Tuning a minibinder against a Microbacterium DUF1269 protein

A methionine on a short helix sat at the heart of the site on this DUF1269 domain-containing protein from Microbacterium, in a hydrophobic patch with acidic residues along its rim. All structures and binding effects here were computed from predicted complexes, and none was measured.

Target sequence: MTNDGLRDVSVVVVHVDSDRPRPAVLEALLRQVESGTLRLLDFLVVRRASDGSFEYVEVDAEMFRLAGLGLRLAGLLSVDDARSLCTDLAPGDRAALVLVEPTWVERFSRELAALGADVLATHPVAGSHANAVWKSARDSRSP

Starting 80-residue binder: HSPPPFKSEEEEREFEEEMRKALIEQAREGATWKELGAFMKEFVVERYYPEGKDKSEEEKERFIEEFLERRRERAERAES

Predicted starting complex, target first:
């Protein structure tokens, strides 16, 4: 048990035309989750009402679970997040907020184990720390 | 009497592939979010549980919960 918390997460905001999902969004999610490169944490659809407020659009979470896209943190996203993230959404329009966590390292580790390589440890490094180290290494070399 | 399990992990993966293809097809045919949810529940009940379509709505929901629980348990074992 080497990691009990979330790593870096992202919210991808995608315009949605109506109460119909975009097939491309579903296909992309299915491919990425199946390949093990990301984990779907939450999926929220909102509509901006004529008064500027955000409303939930009904999405059946069990559809996601049945498709193998289980929402690991269902309910973490809310209309409050939509207020922060969808400021440019026009009244009447809808957006999907897709909360994801990258998992490619876990997939790589599983592949190594499947090939007989024994993974001893995985150590996440914050991007701010890695950028500092990288900048230092570059400054030590000639431009 | 529990709904029948998949006979193998390969059969389960094939069923999941069929589900994913069907989901995308329904979306391309213009299904709403709500319609996709209903479609997937019926897909599981009718395609994988004998006589599932003849059961009450409460029994169908129990099948769905059992299906999801088995998948959750397998996912937990794979991550340990």

That methionine, target M63, initially touched binder L23, W33 and L36. Below, residues belong to the binder unless labelled as the target's, and each variant was made from and compared with the parent sequence, meaning the best design at that point.

The first variant, G30Y with L36E and E65T, ranked far worse and gave no reliable pose. L36 had rested on target P21 and M63, a poor setting for a carboxylate, while the G30 backbone had hydrogen-bonded to target R20. A buried charge or a disturbed loop could have been responsible.

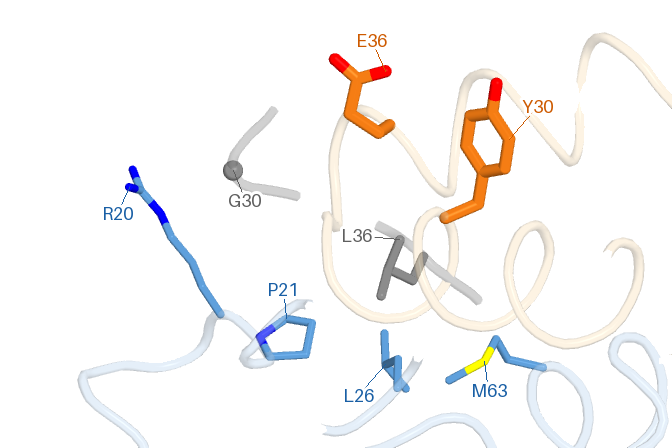
G30Y and L36E overlaid on the parent pose near target R20, P21, L26 and M63, with old side chains gray, new ones orange and target residues blue. In every panel, a dashed line is a polar contact in that particular model; the text follows the consensus of the predictions, so the two can differ.

R20N, A27S, A31E and R71Q together underperformed in silico. N20 kept the hydrogen bond to the backbone of target A67 but, being neutral, lost the salt bridge to target E34. Q71 also let go of the backbone of target R65, so either missing arginine may have mattered.

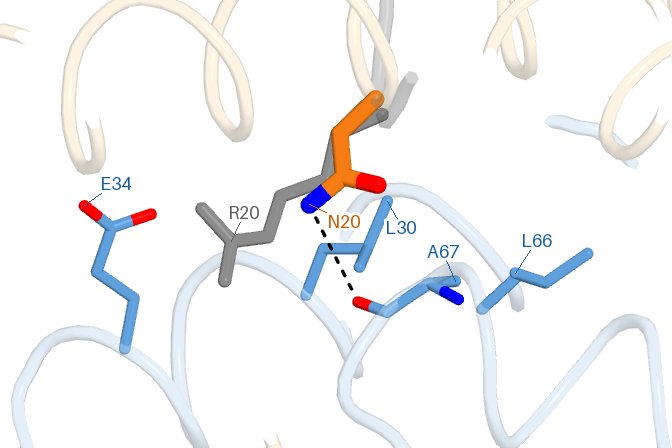
R20N beside target L30, E34, L66 and A67.

With R20Q, M40F and E65D, predicted binding was weaker. Glutamine reached target E34, but offered only a hydrogen bond in place of the salt bridge, again suggesting that charge counted. F40 lay against target M63 and L66, whereas M40 had covered target L66 and A67.

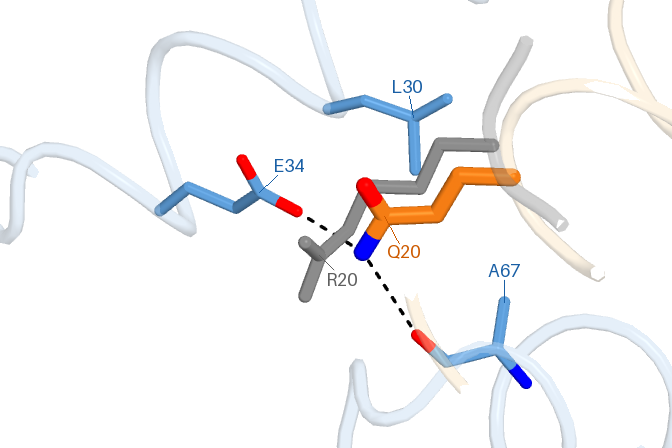
R20Q with target L30, E34 and A67.

E16D plus L23M ranked better and became the parent sequence. M23 kept leucine's contact with target M63 and added target L26, so the longer, flexible chain probably fitted the patch more fully. D16 only grazed the target, though it may have contributed, and R20 gained a hydrogen bond to the backbone of target G68.

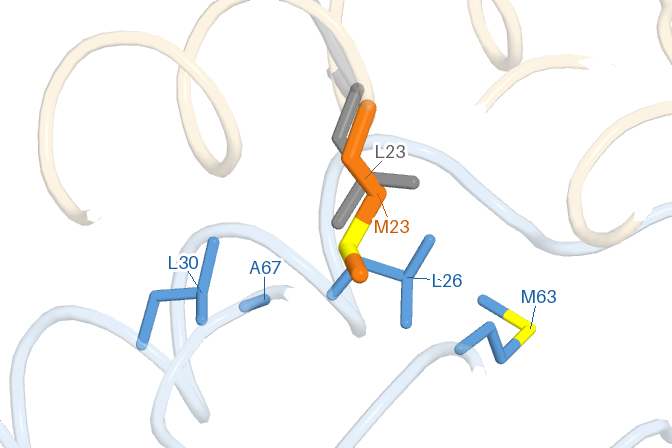
L23M among target L26, L30, M63 and A67.

The combination of M19L, I24V, K34R and M40S was predicted to be neutral and was not kept. The smaller V24 lost target L30, and S40 lost target L66 and A67. These losses may have been offset by L19 reaching target L66 and R34 forming a salt bridge with target E58.

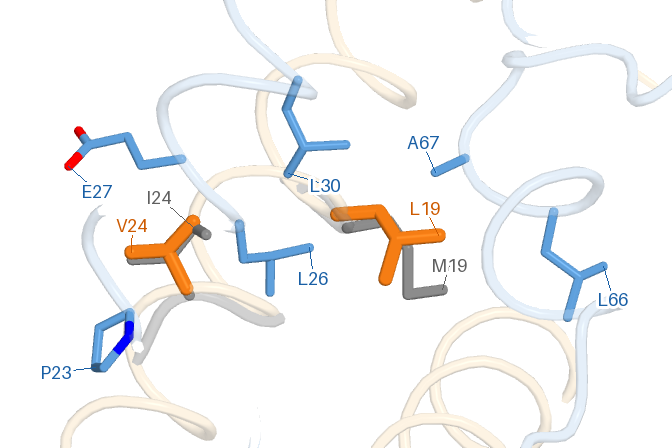
I24V and M19L with target P23, L26, E27, L30, L66 and A67.

A variant carrying M19F, A27Y, K41Q and E61I ranked far worse. Where alanine had fitted against target P21 and P23, the tyrosine spread onto target R20 and L26 too, and the binder shifted, perhaps to accommodate the ring. Q41 also gave up the salt bridges to target D60 and E62.

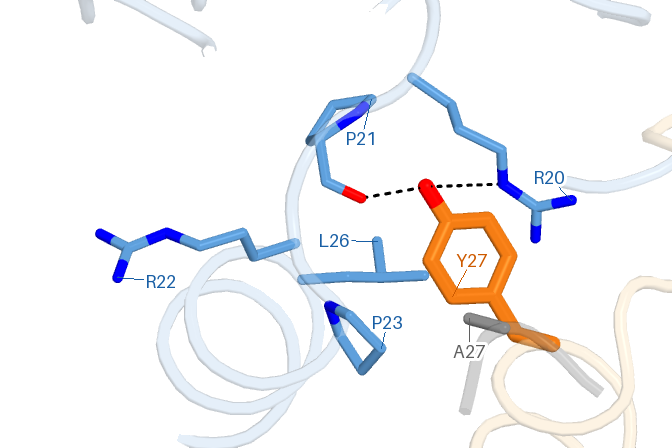
A27Y against target R20, P21, R22, P23 and L26.

D16L, A27M and W33Y were predicted to be deleterious as a set. Y33 still met target F43, V45 and V59, but lost target L26 and M63 and the backbone hydrogen bond with target D19. The smaller ring likely filled this pocket less well, although M27, now reaching target L26, could share the blame.

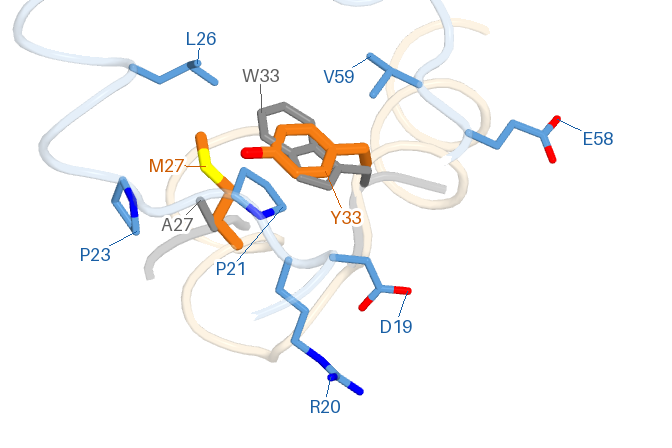
W33Y and A27M near target D19, P21, P23, L26 and V59.

Next came I24F, A31R, L36E and L68M, which underperformed badly, leaving the binder's placement uncertain. I24 had lain on target L26, E27 and L30, and L68 on target E62, R65 and L66. L36E again put an acid where leucine had touched target M63, making it a plausible but unproven cause.

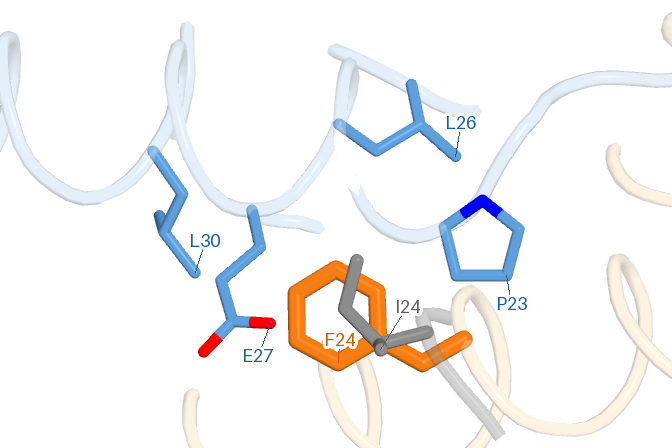
I24F with target P23, L26, E27 and L30.

Pairing R20M with K41N made predicted binding much weaker. M20 still leaned on target L30 and E34 but made neither arginine's salt bridge nor its hydrogen bonds, and N41 lost the salt bridges to target D60 and E62. Packing alone apparently could not replace these polar links to the rim.

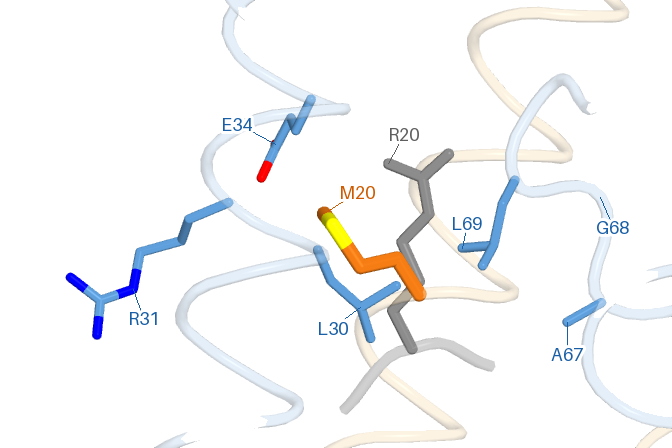
R20M near target L30, E34, A67 and G68.

E17R, R28Y, D54G and K55M outperformed the parent sequence in silico, and all were carried forward. R17 formed a salt bridge with target E34, which plausibly suited that acid better than a nearby glutamate had. Y28 stayed on target P23 and exchanged a salt bridge with target E27 for a hydrogen bond. Positions 54 and 55 had no lasting contact before or after.

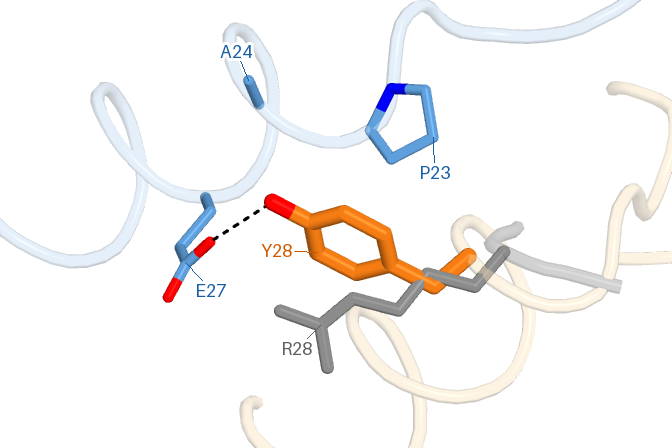
R28Y beside target P23, A24 and E27.

Y28W with W33L ranked far worse. Leucine preserved the backbone hydrogen bond to target D19 but no longer reached target F43 and V45, consistent with a pocket that favored a large ring. W28 lost the hydrogen bond to target E27, and R17 parted from target E34, so position 33 was not the only suspect.

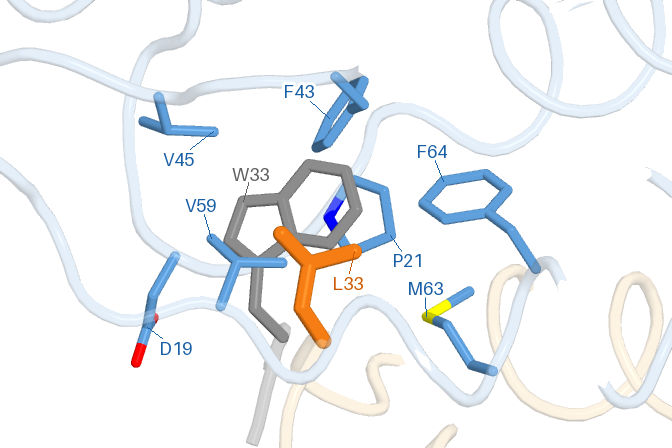
W33L among target D19, P21, F43, V45, V59 and M63.

For A31V, M40F, I64M and F67Y, the prediction was strongly deleterious, with no dependable complex to inspect. In the parent sequence, M40 had touched target M63, while I64 and F67 touched target L66. Added bulk or a new hydroxyl may have upset this hydrophobic cluster or the binder's own core.

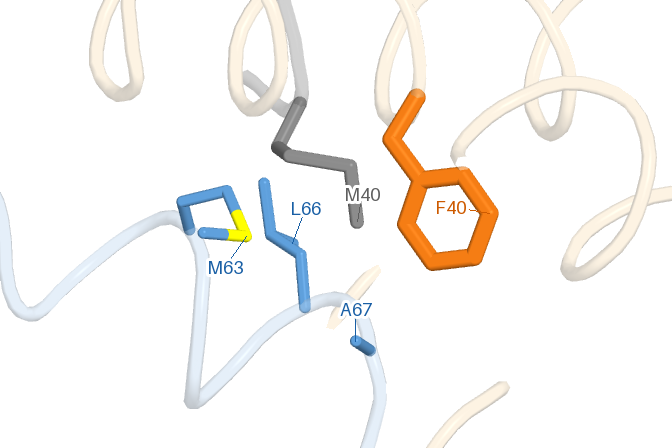
M40F with target M63, L66 and A67.

E29A, E61R and E79D ranked about the same, leaving the parent sequence unchanged. Positions 29 and 61 stayed clear of the target. The shorter D79 lost the salt bridge to target R72, suggesting that this pair contributed little.

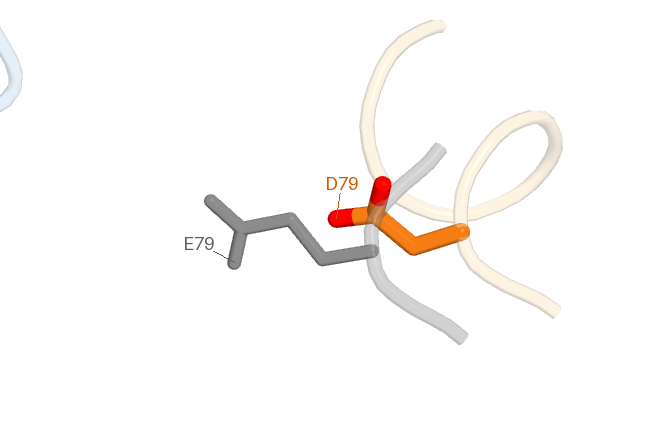
E79D, with the parent binder overlaid on the variant's pose and no target residue near enough to draw.

D16S, M19A and E29A were predicted to be beneficial, and this variant became the parent sequence. A19 kept target A67 but released target L66, S16 only brushed the surface as D16 had, and A29 remained out of contact. R20 gained packing against target A67 and L69, so smaller neighbors may have let it settle in, though no substitution was tested alone.

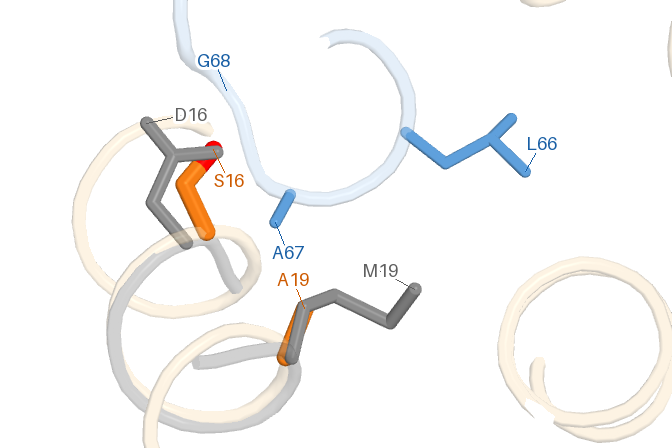
M19A and D16S near target L66, A67 and G68.

Predicted binding was far weaker with T32G, W33Y and K41A, and no trustworthy pose emerged. T32 had touched target D19, W33 had filled the pocket, and K41 had paired with target D60. Every variant replacing W33 or K41 had fared worse, but always alongside other substitutions.

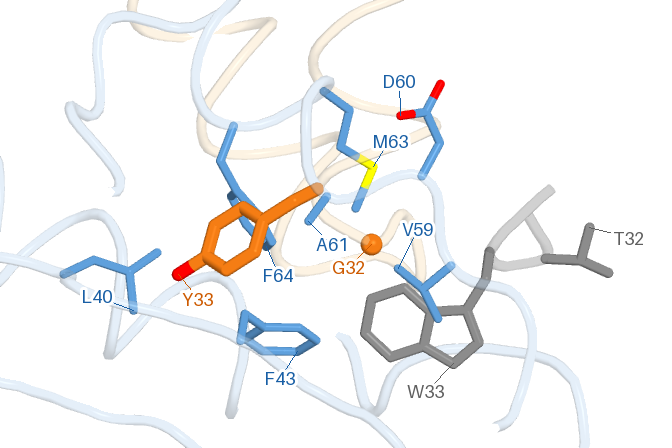
W33Y and T32G overlaid on the parent pose near target F43, V59, D60 and M63.

G30Y, E35D and V44I ranked far worse, and the binder could not be placed with confidence. G30 had only skimmed target R20, E35 had made no steady contact, and V44 had touched target L66. Those contacts explained little. Since both G30Y variants lost their pose, the loop may have needed glycine's backbone freedom.

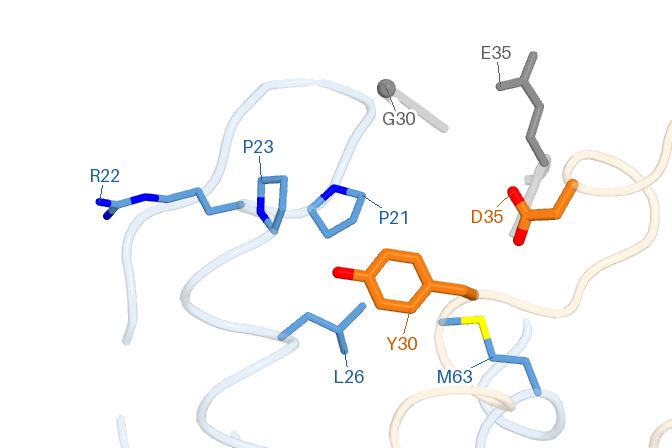
G30Y and E35D overlaid on the parent pose near target P21, R22, P23, L26 and M63.

R71E, R72G and E79Y were predicted to be neutral and were not adopted. Hydrogen bonds to the backbone of target R65 and L66 disappeared, as did salt bridges to target E62 and R72. Y79 lay against target R39 and R72 and hydrogen-bonded to the former, while G72 removed a positive charge near target R65, so gains may have balanced losses.

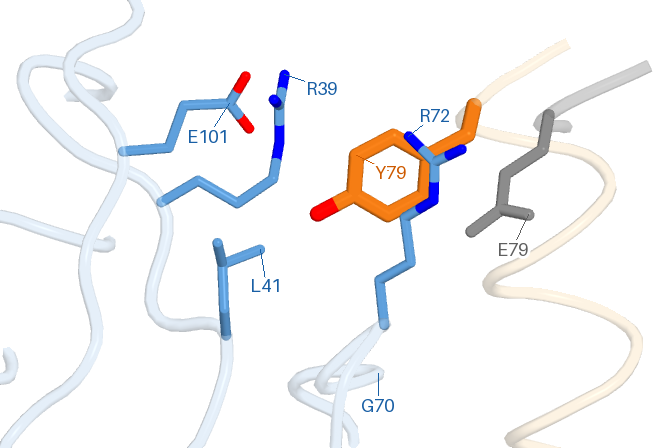
E79Y with target R39, L41, G70, R72 and E101.

The best design overall was the parent sequence established by D16S, M19A and E29A. It ranked far better than the start, had a confidently predicted interface, and differed from the start by E16S, E17R, M19A, L23M, R28Y, E29A, D54G and K55M.

Final sequence: HSPPPFKSEEEEREFSREARKAMIEQAYAGATWKELGAFMKEFVVERYYPEGKGMSEEEKERFIEEFLERRRERAERAES

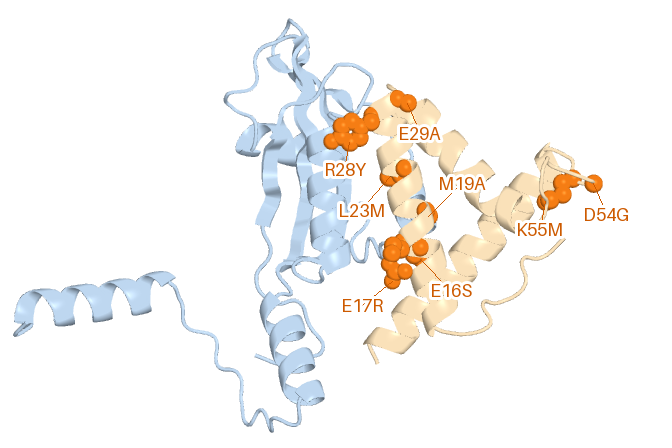
The final complex, with the target pale blue, the binder pale orange and side chains changed from the start as orange spheres.

Taken together, and allowing for substitutions always arriving in groups, the predictions favored a hydrophobic center. That meant tryptophan at 33 for the pocket lined by target F43, V45 and V59, methionine at 23 and leucine at 36 on target M63, and nonpolar side chains at 44, 64, 67 and 68 around target L66. At the rim they favored arginines at 17 and 20 for target E34, lysine at 41 for target D60, and tyrosine at 28 for target P23 and E27.

Small residues suited positions 16, 19 and 27, and glycine suited 30, while the end of the third helix tolerated change. The changes to avoid, by these predictions, were an acid at 36, a bulky ring at 27, 30 or 40, a smaller residue at 33, and loss of the positive charges at 20 and 41.